# Designing a nanobody against a DUF4258 domain

The target is a DUF4258 domain-containing protein from Mclasvirinae, and the binder is a nanobody. Every structure and every verdict on binding below was computed, not measured in a laboratory. Residues are numbered sequentially along each chain, not by an antibody scheme.

Target sequence: MLYRITHHKHLHGDEYAIDGRTVHENLSERAAIRQLQQIAISYTAGGWTTRIDGYVLTASIKGGAIKTLYRVYAQD

Starting nanobody: QVQLQESGGGLVQAGGSLRLSCAASGSITSDYDMTWYRQAPGKQREWVATMLDSGRKKYASSVEGRFTLSRDNAKNTVYLQMNSLKPEDTAVYYCNLVYGTRAYWGQGTQVTVSS

Here is the predicted structure of the unmutated complex.
Amino acid sequence: MLYRITHHKHLHGDEYAIDGRTVHENLSERAAIRQLQQIAISYTAGGWTTRIDGYVLTASIKGGAIKTLYRVYAQD
Amino acid sequence: QVQLQESGGGLVQAGGSLRLSCAASGSITSDYDMTWYRQAPGKQREWVATMLDSGRKKYASSVEGRFTLSRDNAKNTVYLQMNSLKPEDTAVYYCNLVYGTRAYWGQGTQVTVSS
Repeated sequence: MLYRITHHKHLHGDEYAIDGRTVHENLSERAAIRQLQQIAISYTAGGWTTRIDGYVLTASIKGGAIKTLYRVYAQD
Repeated sequence: QVQLQESGGGLVQAGGSLRLSCAASGSITSDYDMTWYRQAPGKQREWVATMLDSGRKKYASSVEGRFTLSRDNAKNTVYLQMNSLKPEDTAVYYCNLVYGTRAYWGQGTQVTVSS
């Protein structure tokens, strides 16, 4: 089973305005979870607050208009 | 390895107009989001407007109808056209760029609106 990671955005004031974009694909499940962790490390180094809950990474920055999500799901 | 440069600030009388630019340079393609924030002396930073890579735009209610975002993909530049300026719009304006998995901030440009 191969997995992909998509990048989604939520603007403040919108309930569910999300634009999806594939940023990684053709990963094993283990590699996909590891890649989520690497993305979280990069955002934290950039001053974002991050949380991983299963297949979903959320990231936000205080005072920012964008809440960012990365989601892992199966390709087929 | 992405650098941002804001420009276009200055002093203008109330009712006037300015156009701010946020230019991105470095290893970058057009699939970025760009947001304008502003901060007045003694106040917290305030969201102004956002343009997503899709072209979707959203504005704070305090500026909607007066401020307009536009984009020149060849220059990797987003513009903020500010019309009908008020003294309350006086602030340092910052651009924020989200590209790939990273966020970047510019250094800001001062806008001063005299009454």

## The CDR3 tip and the CDR2 loop

Round 1 made a single mutation, T101I, in the nanobody's CDR3. The model could not place the starting design reliably on the target, so there were no trustworthy contacts to list for T101.

Predicted binding was about the same, and the working design stayed as it was. The new I101 did pack against I39 on a target helix, a natural match of two greasy side chains. One such contact was perhaps too little to matter by itself.

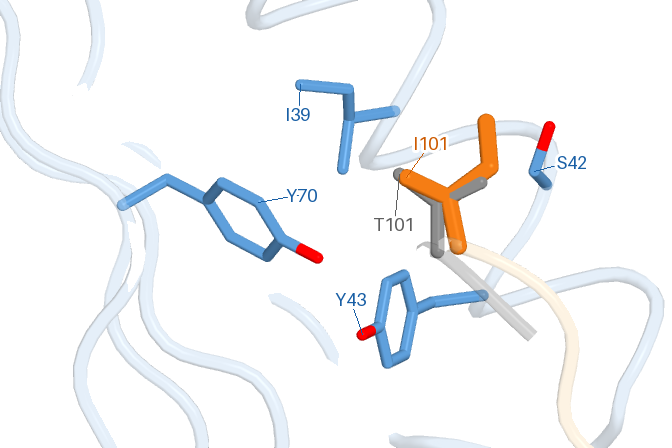
T101I near target residues I39, S42, Y43 and Y70, with the old side chain in gray, the new one in orange and the target in blue. Here and below, any dashes link polar atoms that lie close in one sampled model; the text goes by what most predictions agree on, which may be fewer bonds.

Round 2 went back to T101 and tried D31G/D53N/R56K, one mutation in CDR1 and two in CDR2. Again, the old residues had no dependable contacts.

The modelled interface deteriorated, and all three mutations were dropped. The variant had no reliable placement either, so the contacts cannot explain the drop or say which mutation caused it.

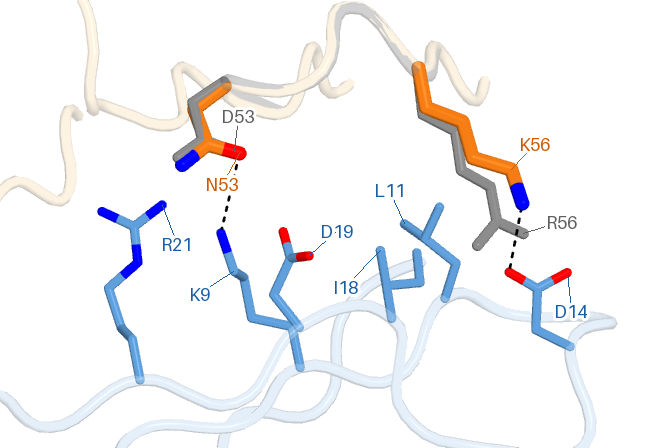
R56K and D53N near target residues K9, L11, D14, I18, D19 and R21, with the old binder laid onto the new pose.

Round 3 combined one mutation from each CDR: D31I/L52M/T101M. The residues being replaced still had no known partners.

This time the design was predicted to bind more tightly, and all three mutations were carried forward. In CDR2, M52 packed on the target's K9, L11 and I18. In CDR3, M101 reached V23, H24, I39 and Y70, while I31 only grazed R21. Methionine is long, flexible and nonpolar, which probably suits these largely greasy surroundings, but the round cannot divide the credit among the three.

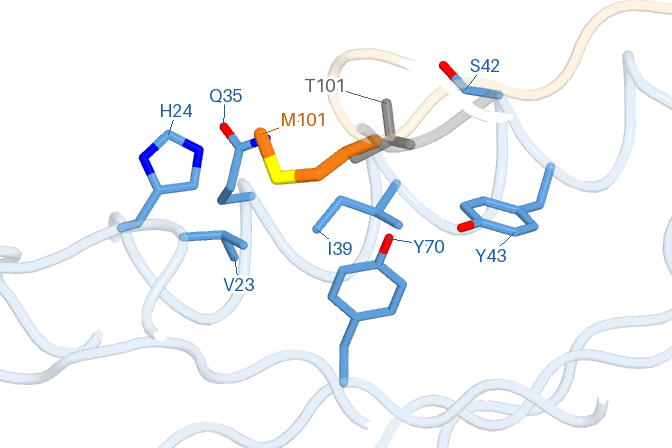
T101M near target residues V23, H24, Q35, I39, S42 and Y43, and Y70.

## The basic pair K9 and R21, and the aromatic pair Y43 and W48

Round 4 tested D33S/D53T/A103V. In the working design, D33 in CDR1 packed on the target's K9 and formed a salt bridge with it. D53 in CDR2 made salt bridges with both K9 and R21, and A103 in CDR3 packed on Y43 and W48.

The predicted effect was strongly negative, and the working design was kept. None of the three new residues had a dependable contact. Two of the mutations removed negative charges facing positive target residues, a likely part of the loss, though A103V may have added to it.

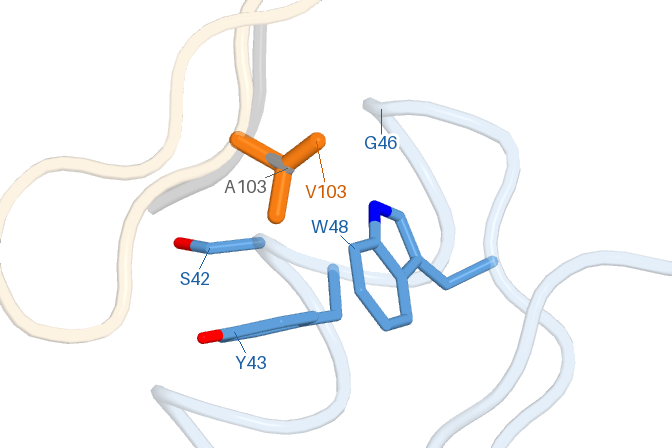
A103V near target residues S42, Y43, G46 and W48, with the variant laid onto the earlier design's pose.

Round 5 isolated position 33 with D33E. The negative charge stayed, but the side chain grew longer. The aspartate it replaced held the same packing and salt bridge with K9.

Predicted binding was much weaker, so D33 stayed. The model no longer found a reliable placement. Since the charge was unchanged, the extra length is the likely problem.

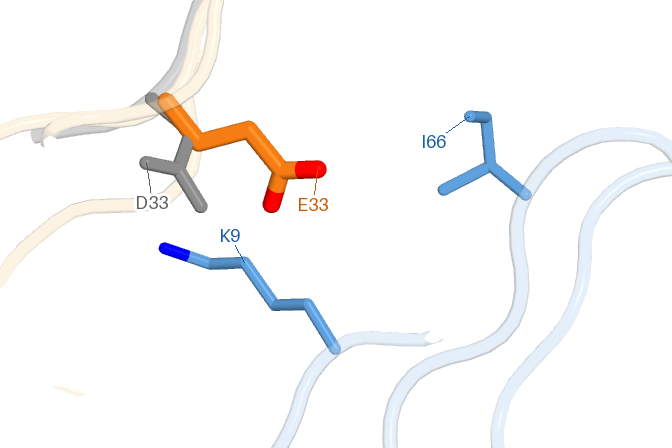
D33E near target residues K9 and I66.

Round 6 put two aromatic residues side by side in CDR3, R102F/A103Y. R102 had packed on the target's S42, and A103 on Y43 and W48.

The modelled interface neither improved nor deteriorated noticeably, and neither mutation was carried forward. Y103 packed on W48 and I61, while F102 made only slight contact with W48. Elsewhere, the side chain of the binder's Y37 gained a hydrogen bond to the backbone of A65 but lost its packing on G64. D33 gained packing on I66, and M101 exchanged V23 and H24 for S42. These gains and losses may simply have cancelled out.

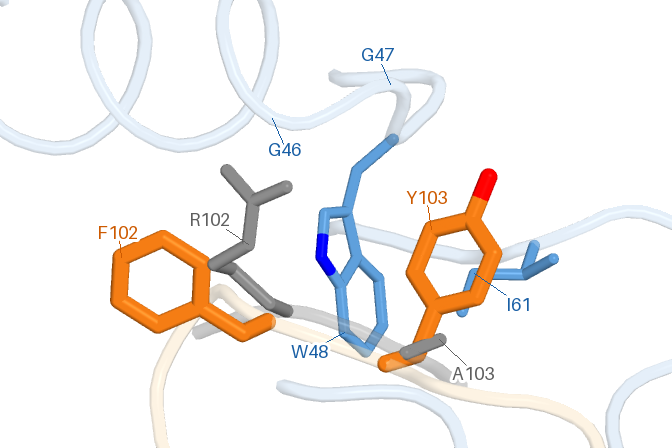
A103Y and R102F near target residues G46, G47, W48 and I61, with the old binder laid onto the new pose.

## Position 98, between K9, Y43 and T68

Round 7 changed one CDR3 residue, V98E. The valine had packed on Y43 and W48, so the mutation gave up a greasy side chain for a charged one.

The design was predicted to bind far more tightly, and E98 joined the working design. It formed a salt bridge with K9, and hydrogen bonds and packing with Y43 and T68. The whole pose shifted: D33 moved its salt bridge from K9 to R21, and W47 now packed on L11 and I66, while Y37 lost G64 and T50 lost L11. A negative side chain near a lysine and two hydroxyl-bearing residues is a plausible reason for the gain.

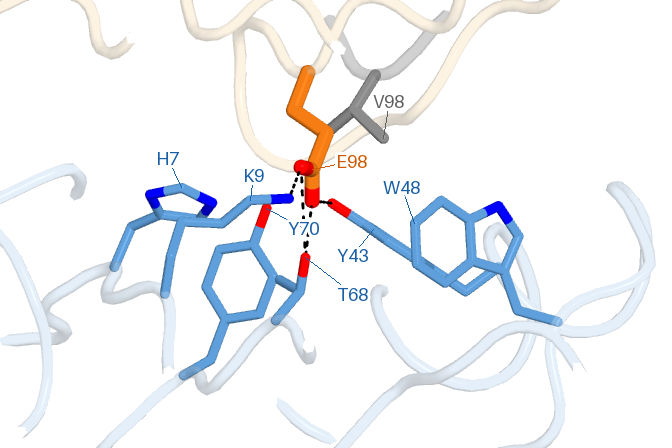
V98E near target residues H7, K9, Y43, W48, T68 and Y70.

Round 8 paired R56K with E98W. R56 in CDR2 had packed on the target's D19 and formed a salt bridge with it. E98 had the contacts just described.

Predicted binding was much weaker, and the working design did not change. Neither new residue had a dependable contact. Lysine keeps the positive charge at 56, but tryptophan cannot replace glutamate's salt bridge, which probably hurt.

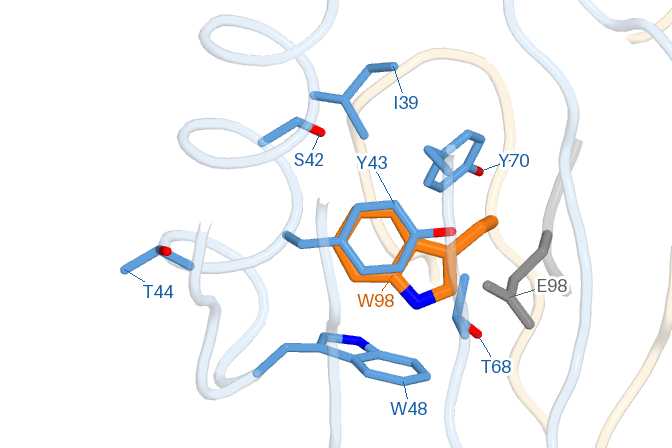
E98W near target residues I39, S42, Y43, T44, W48, T68 and Y70, with the variant laid onto the earlier design's pose.

Round 9 tried E98L alone, setting a greasy side chain against the same K9, Y43 and T68.

The modelled interface deteriorated badly, and E98 was retained. L98 packed on W48 and I66 instead, and the pose moved again. D33 returned to K9 and gained I66, Y37 bonded to the backbone of A65, and W47 lost L11 and I66. Leucine found greasy partners, but it has no charge to offer K9, which likely outweighed them.

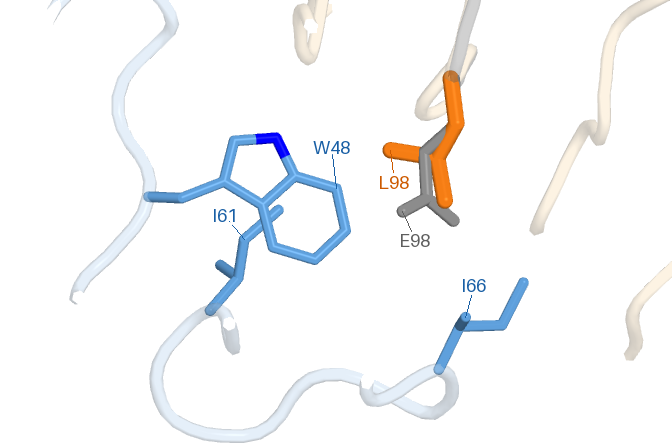
E98L near target residues W48, I61 and I66, with the old binder laid onto the new pose.

Round 10 combined M52L/E98H/M101T. By now M52 packed on K9, I18 and D19, and M101 on V23, H24, Q35, I39 and Y70. E98 kept its salt bridge and hydrogen bonds.

The combination was predicted to bind far more weakly, and none of it was kept. H98 held on to Y43 and its packing on T68, but lost the salt bridge with K9. L52 packed only on L11. T101 kept I39 and Y70, and its backbone bonded to S42. In the shifted pose, D33 and D53 both paired with K9, Y37 regained G64, and W47 lost L11 and I66. The missing negative charge at 98 may explain much of this, but three mutations changed together.

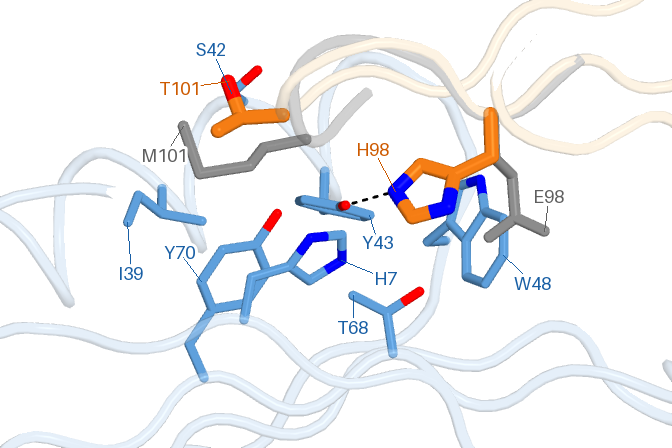
E98H and M101T near target residues H7, I39, S42, Y43, W48, T68 and Y70, with the old binder laid onto the new pose.

Round 11 placed valines at two CDR3 positions, E98V/M101V. The pair replaced the glutamate at K9, Y43 and T68 and the methionine among V23, H24, Q35, I39 and Y70.

The predicted effect was strongly negative, leaving the working design untouched. Neither valine had a dependable contact. Valine is uncharged, and shorter than methionine, so either substitution could have contributed.

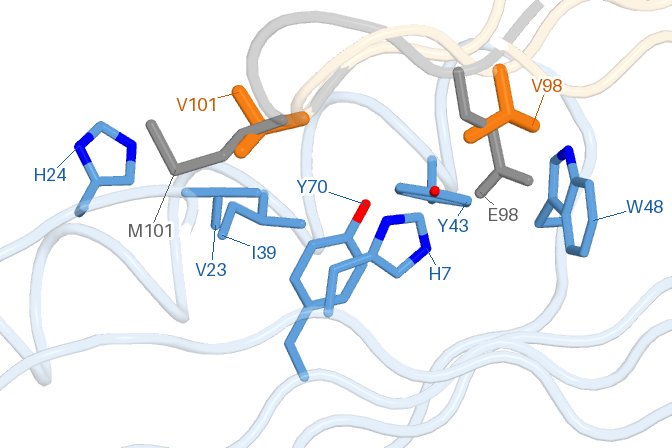
M101V and E98V near target residues H7, V23, H24, I39, Y43, W48 and Y70.

Round 12 tested S54T/E98R/M101T. S54 in CDR2 had hydrogen-bonded to the target's D19, while E98 and M101 had the same partners as before.

Predicted binding was again much weaker, and all three mutations were discarded. The variant had no reliable placement. Arginine puts a positive charge where the glutamate had faced K9, so repulsion is a reasonable suspect.

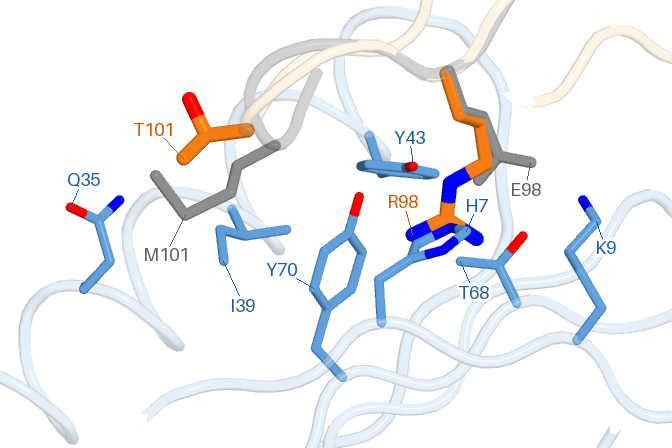
E98R and M101T near target residues H7, K9, Q35, I39, Y43, T68 and Y70, with the variant laid onto the earlier design's pose.

## CDR1 and CDR2 around R21 and D19

Round 13 brought Y32E/T35V/D53G. Y32 had grazed R21 and T35 had grazed K9, while D53 packed on R21 and formed a salt bridge with it.

The modelled interface deteriorated severely, and the working design stood. E32 did form a salt bridge with R21 and pack on it, and V35 still grazed K9, but G53 had no steady contact. E98 gained packing on K9, M52 lost its own, and R56 no longer packed on D19. The new salt bridge evidently did not make up for the losses, though these contacts hardly account for so large a drop.

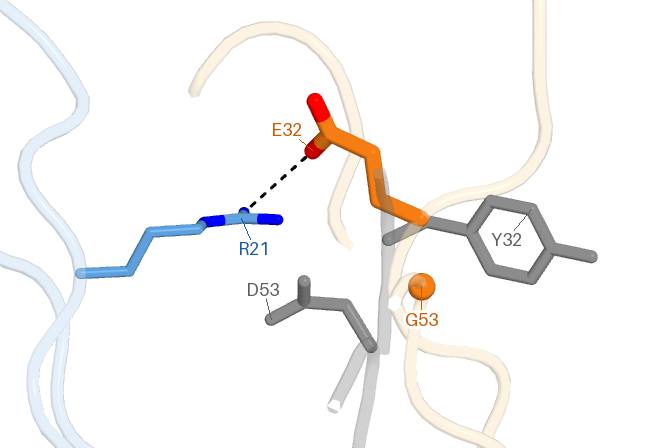
Y32E and D53G near target residue R21.

Round 14 isolated S54T, a small change that adds a methyl group while keeping the hydroxyl. The serine had hydrogen-bonded to D19.

The variant was predicted to bind more weakly, so S54 remained. T54 kept the hydrogen bond to D19. Y32 gained packing on R21, K58 on L11 and E98 on H7, while R56 lost its packing on D19. The contacts do not clearly explain the result; the added bulk may be unwelcome.

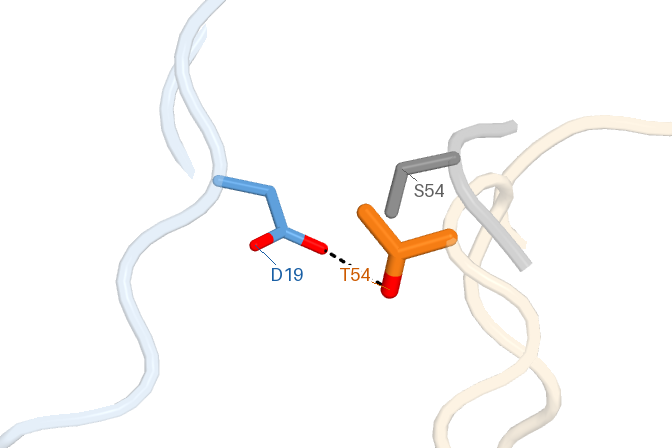
S54T near target residue D19.

## CDR3 and its neighbors

Round 15 combined M52N/E98L/R102M. M52 packed on K9, I18 and D19, E98 made its usual polar contacts, and R102 lightly touched S42, Y43 and Y70.

Predicted binding fell sharply, and nothing was carried forward. No new residue had a dependable contact. The loss of charge at 98 is a likely contributor, since E98L had done similar damage alone.

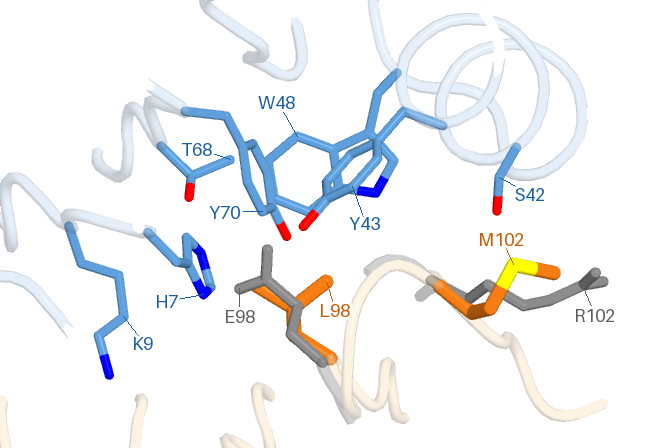
E98L and R102M near target residues H7, K9, S42, Y43, W48, T68 and Y70.

Round 16 tried S54T/N96R. S54 still bonded to D19, and N96 in CDR3 lightly touched W48.

The predicted effect was strongly negative, and the working design was unchanged. The model gave no reliable placement. S54T alone had cost less, so N96R probably added harm, perhaps because arginine is much larger than asparagine and charged.

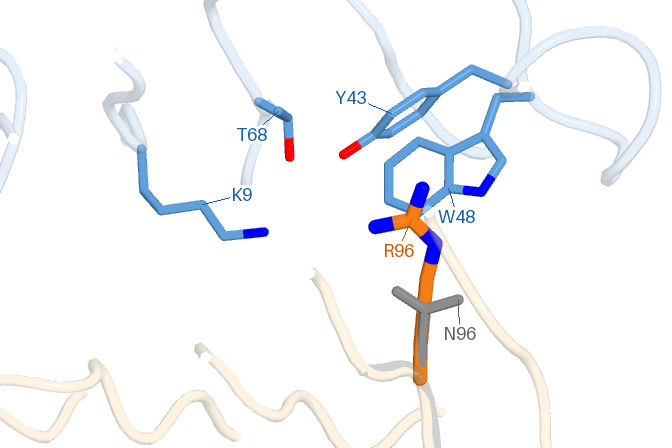
N96R near target residues K9, Y43, W48 and T68, with the variant laid onto the earlier design's pose.

## Charge and size at the loop contacts

Round 17 paired D33E/R56K, two mutations that preserve charge. D33 now formed a salt bridge with R21, and R56 packed on D19 and formed a salt bridge with it.

The modelled interface deteriorated, and both originals stayed. E33 kept the salt bridge and packed on H7 and R21, and K56 kept its salt bridge with D19 but not the packing. D53 lost its salt bridge with R21. Matching charge was apparently not enough; side-chain size may matter too.

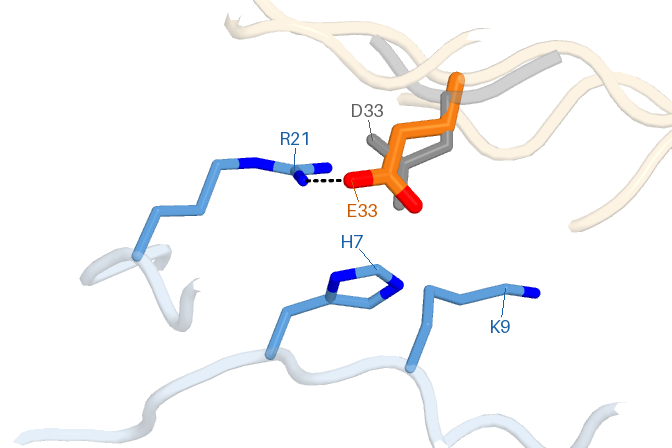
D33E near target residues H7, K9 and R21.

Round 18 introduced two serines, D53S/A103S. D53 had its salt bridge and packing with R21, and A103 packed on Y43 and W48.

The design was predicted to bind more tightly, and both serines were carried forward. S53 replaced the salt bridge with a hydrogen bond to R21. S103 kept its packing on both aromatics and added a hydrogen bond to W48, and E98 also packed on W48. Small polar side chains seem to suit both spots, but the round does not show which one helped.

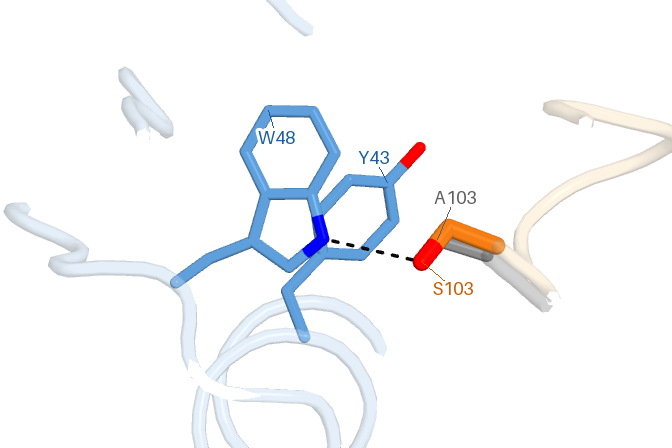
A103S near target residues Y43 and W48.

Round 19 tested R102M alone. The arginine only lightly touched S42, Y43 and Y70.

Predicted binding was essentially unchanged, and R102 stayed. M102 grazed the same three residues. The backbone of G100 gained a hydrogen bond to Y70, and W105 gained packing on W48. With so little contact at 102, the identity of the side chain probably matters little.

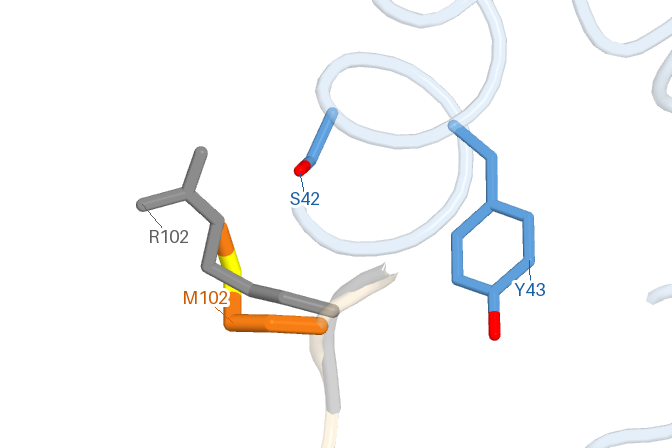
R102M near target residues S42 and Y43.

The best design overall was therefore the one from round 18, carrying D31I, L52M, D53S, V98E, T101M and A103S. It is predicted to bind far more tightly than the starting nanobody, and the model places it with confidence.

Final nanobody: QVQLQESGGGLVQAGGSLRLSCAASGSITSIYDMTWYRQAPGKQREWVATMMSSGRKKYASSVEGRFTLSRDNAKNTVYLQMNSLKPEDTAVYYCNLEYGMRSYWGQGTQVTVSS

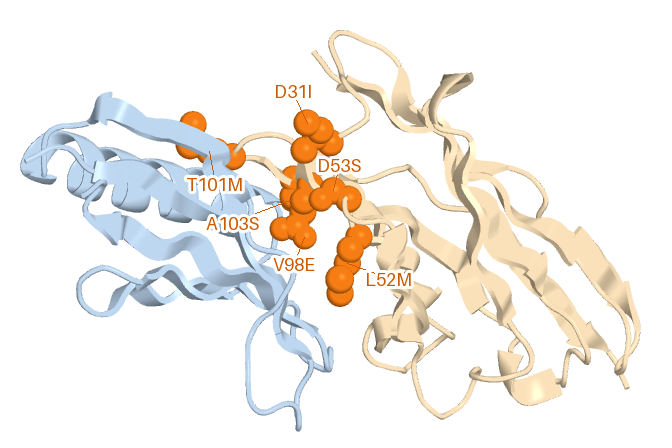
The whole final complex, with the target in pale blue, the binder in pale orange and the side chains that differ from the start as orange spheres.

## What this target wants from a binder

The predictions favor a negative side chain at binder position 98, where E98 meets the target's K9, Y43 and T68. This is the clearest lesson: V98E helped greatly by itself, and E98L undid the benefit by itself. Tryptophan, histidine, valine and arginine also fared badly there, though always alongside other mutations. Greasy or positive residues are best avoided.

Position 33 favors a short acid. D33 pairs with R21 in the final model, and the longer glutamate was unfavorable both alone and in combination. Serine at 54, bonded to D19, is preferred over threonine. R56 also pairs with D19, and lysine never appeared in a better design, though it was never tested alone.

For the greasy part of the surface, methionine is the favored choice at 52, near K9, I18 and D19, and at 101, among V23, H24, Q35 and I39. That advice is less certain, because both arrived together and their replacements were always tested in combinations. The same caution applies to the small polar serines at 53, beside R21, and 103, beside Y43 and W48.

Position 102 appears tolerant, so it offers little leverage. At 96, a large positive residue looks risky. More broadly, the predictions favor matching both charge and size: a new salt bridge or a preserved hydrogen bond did not guarantee a better design.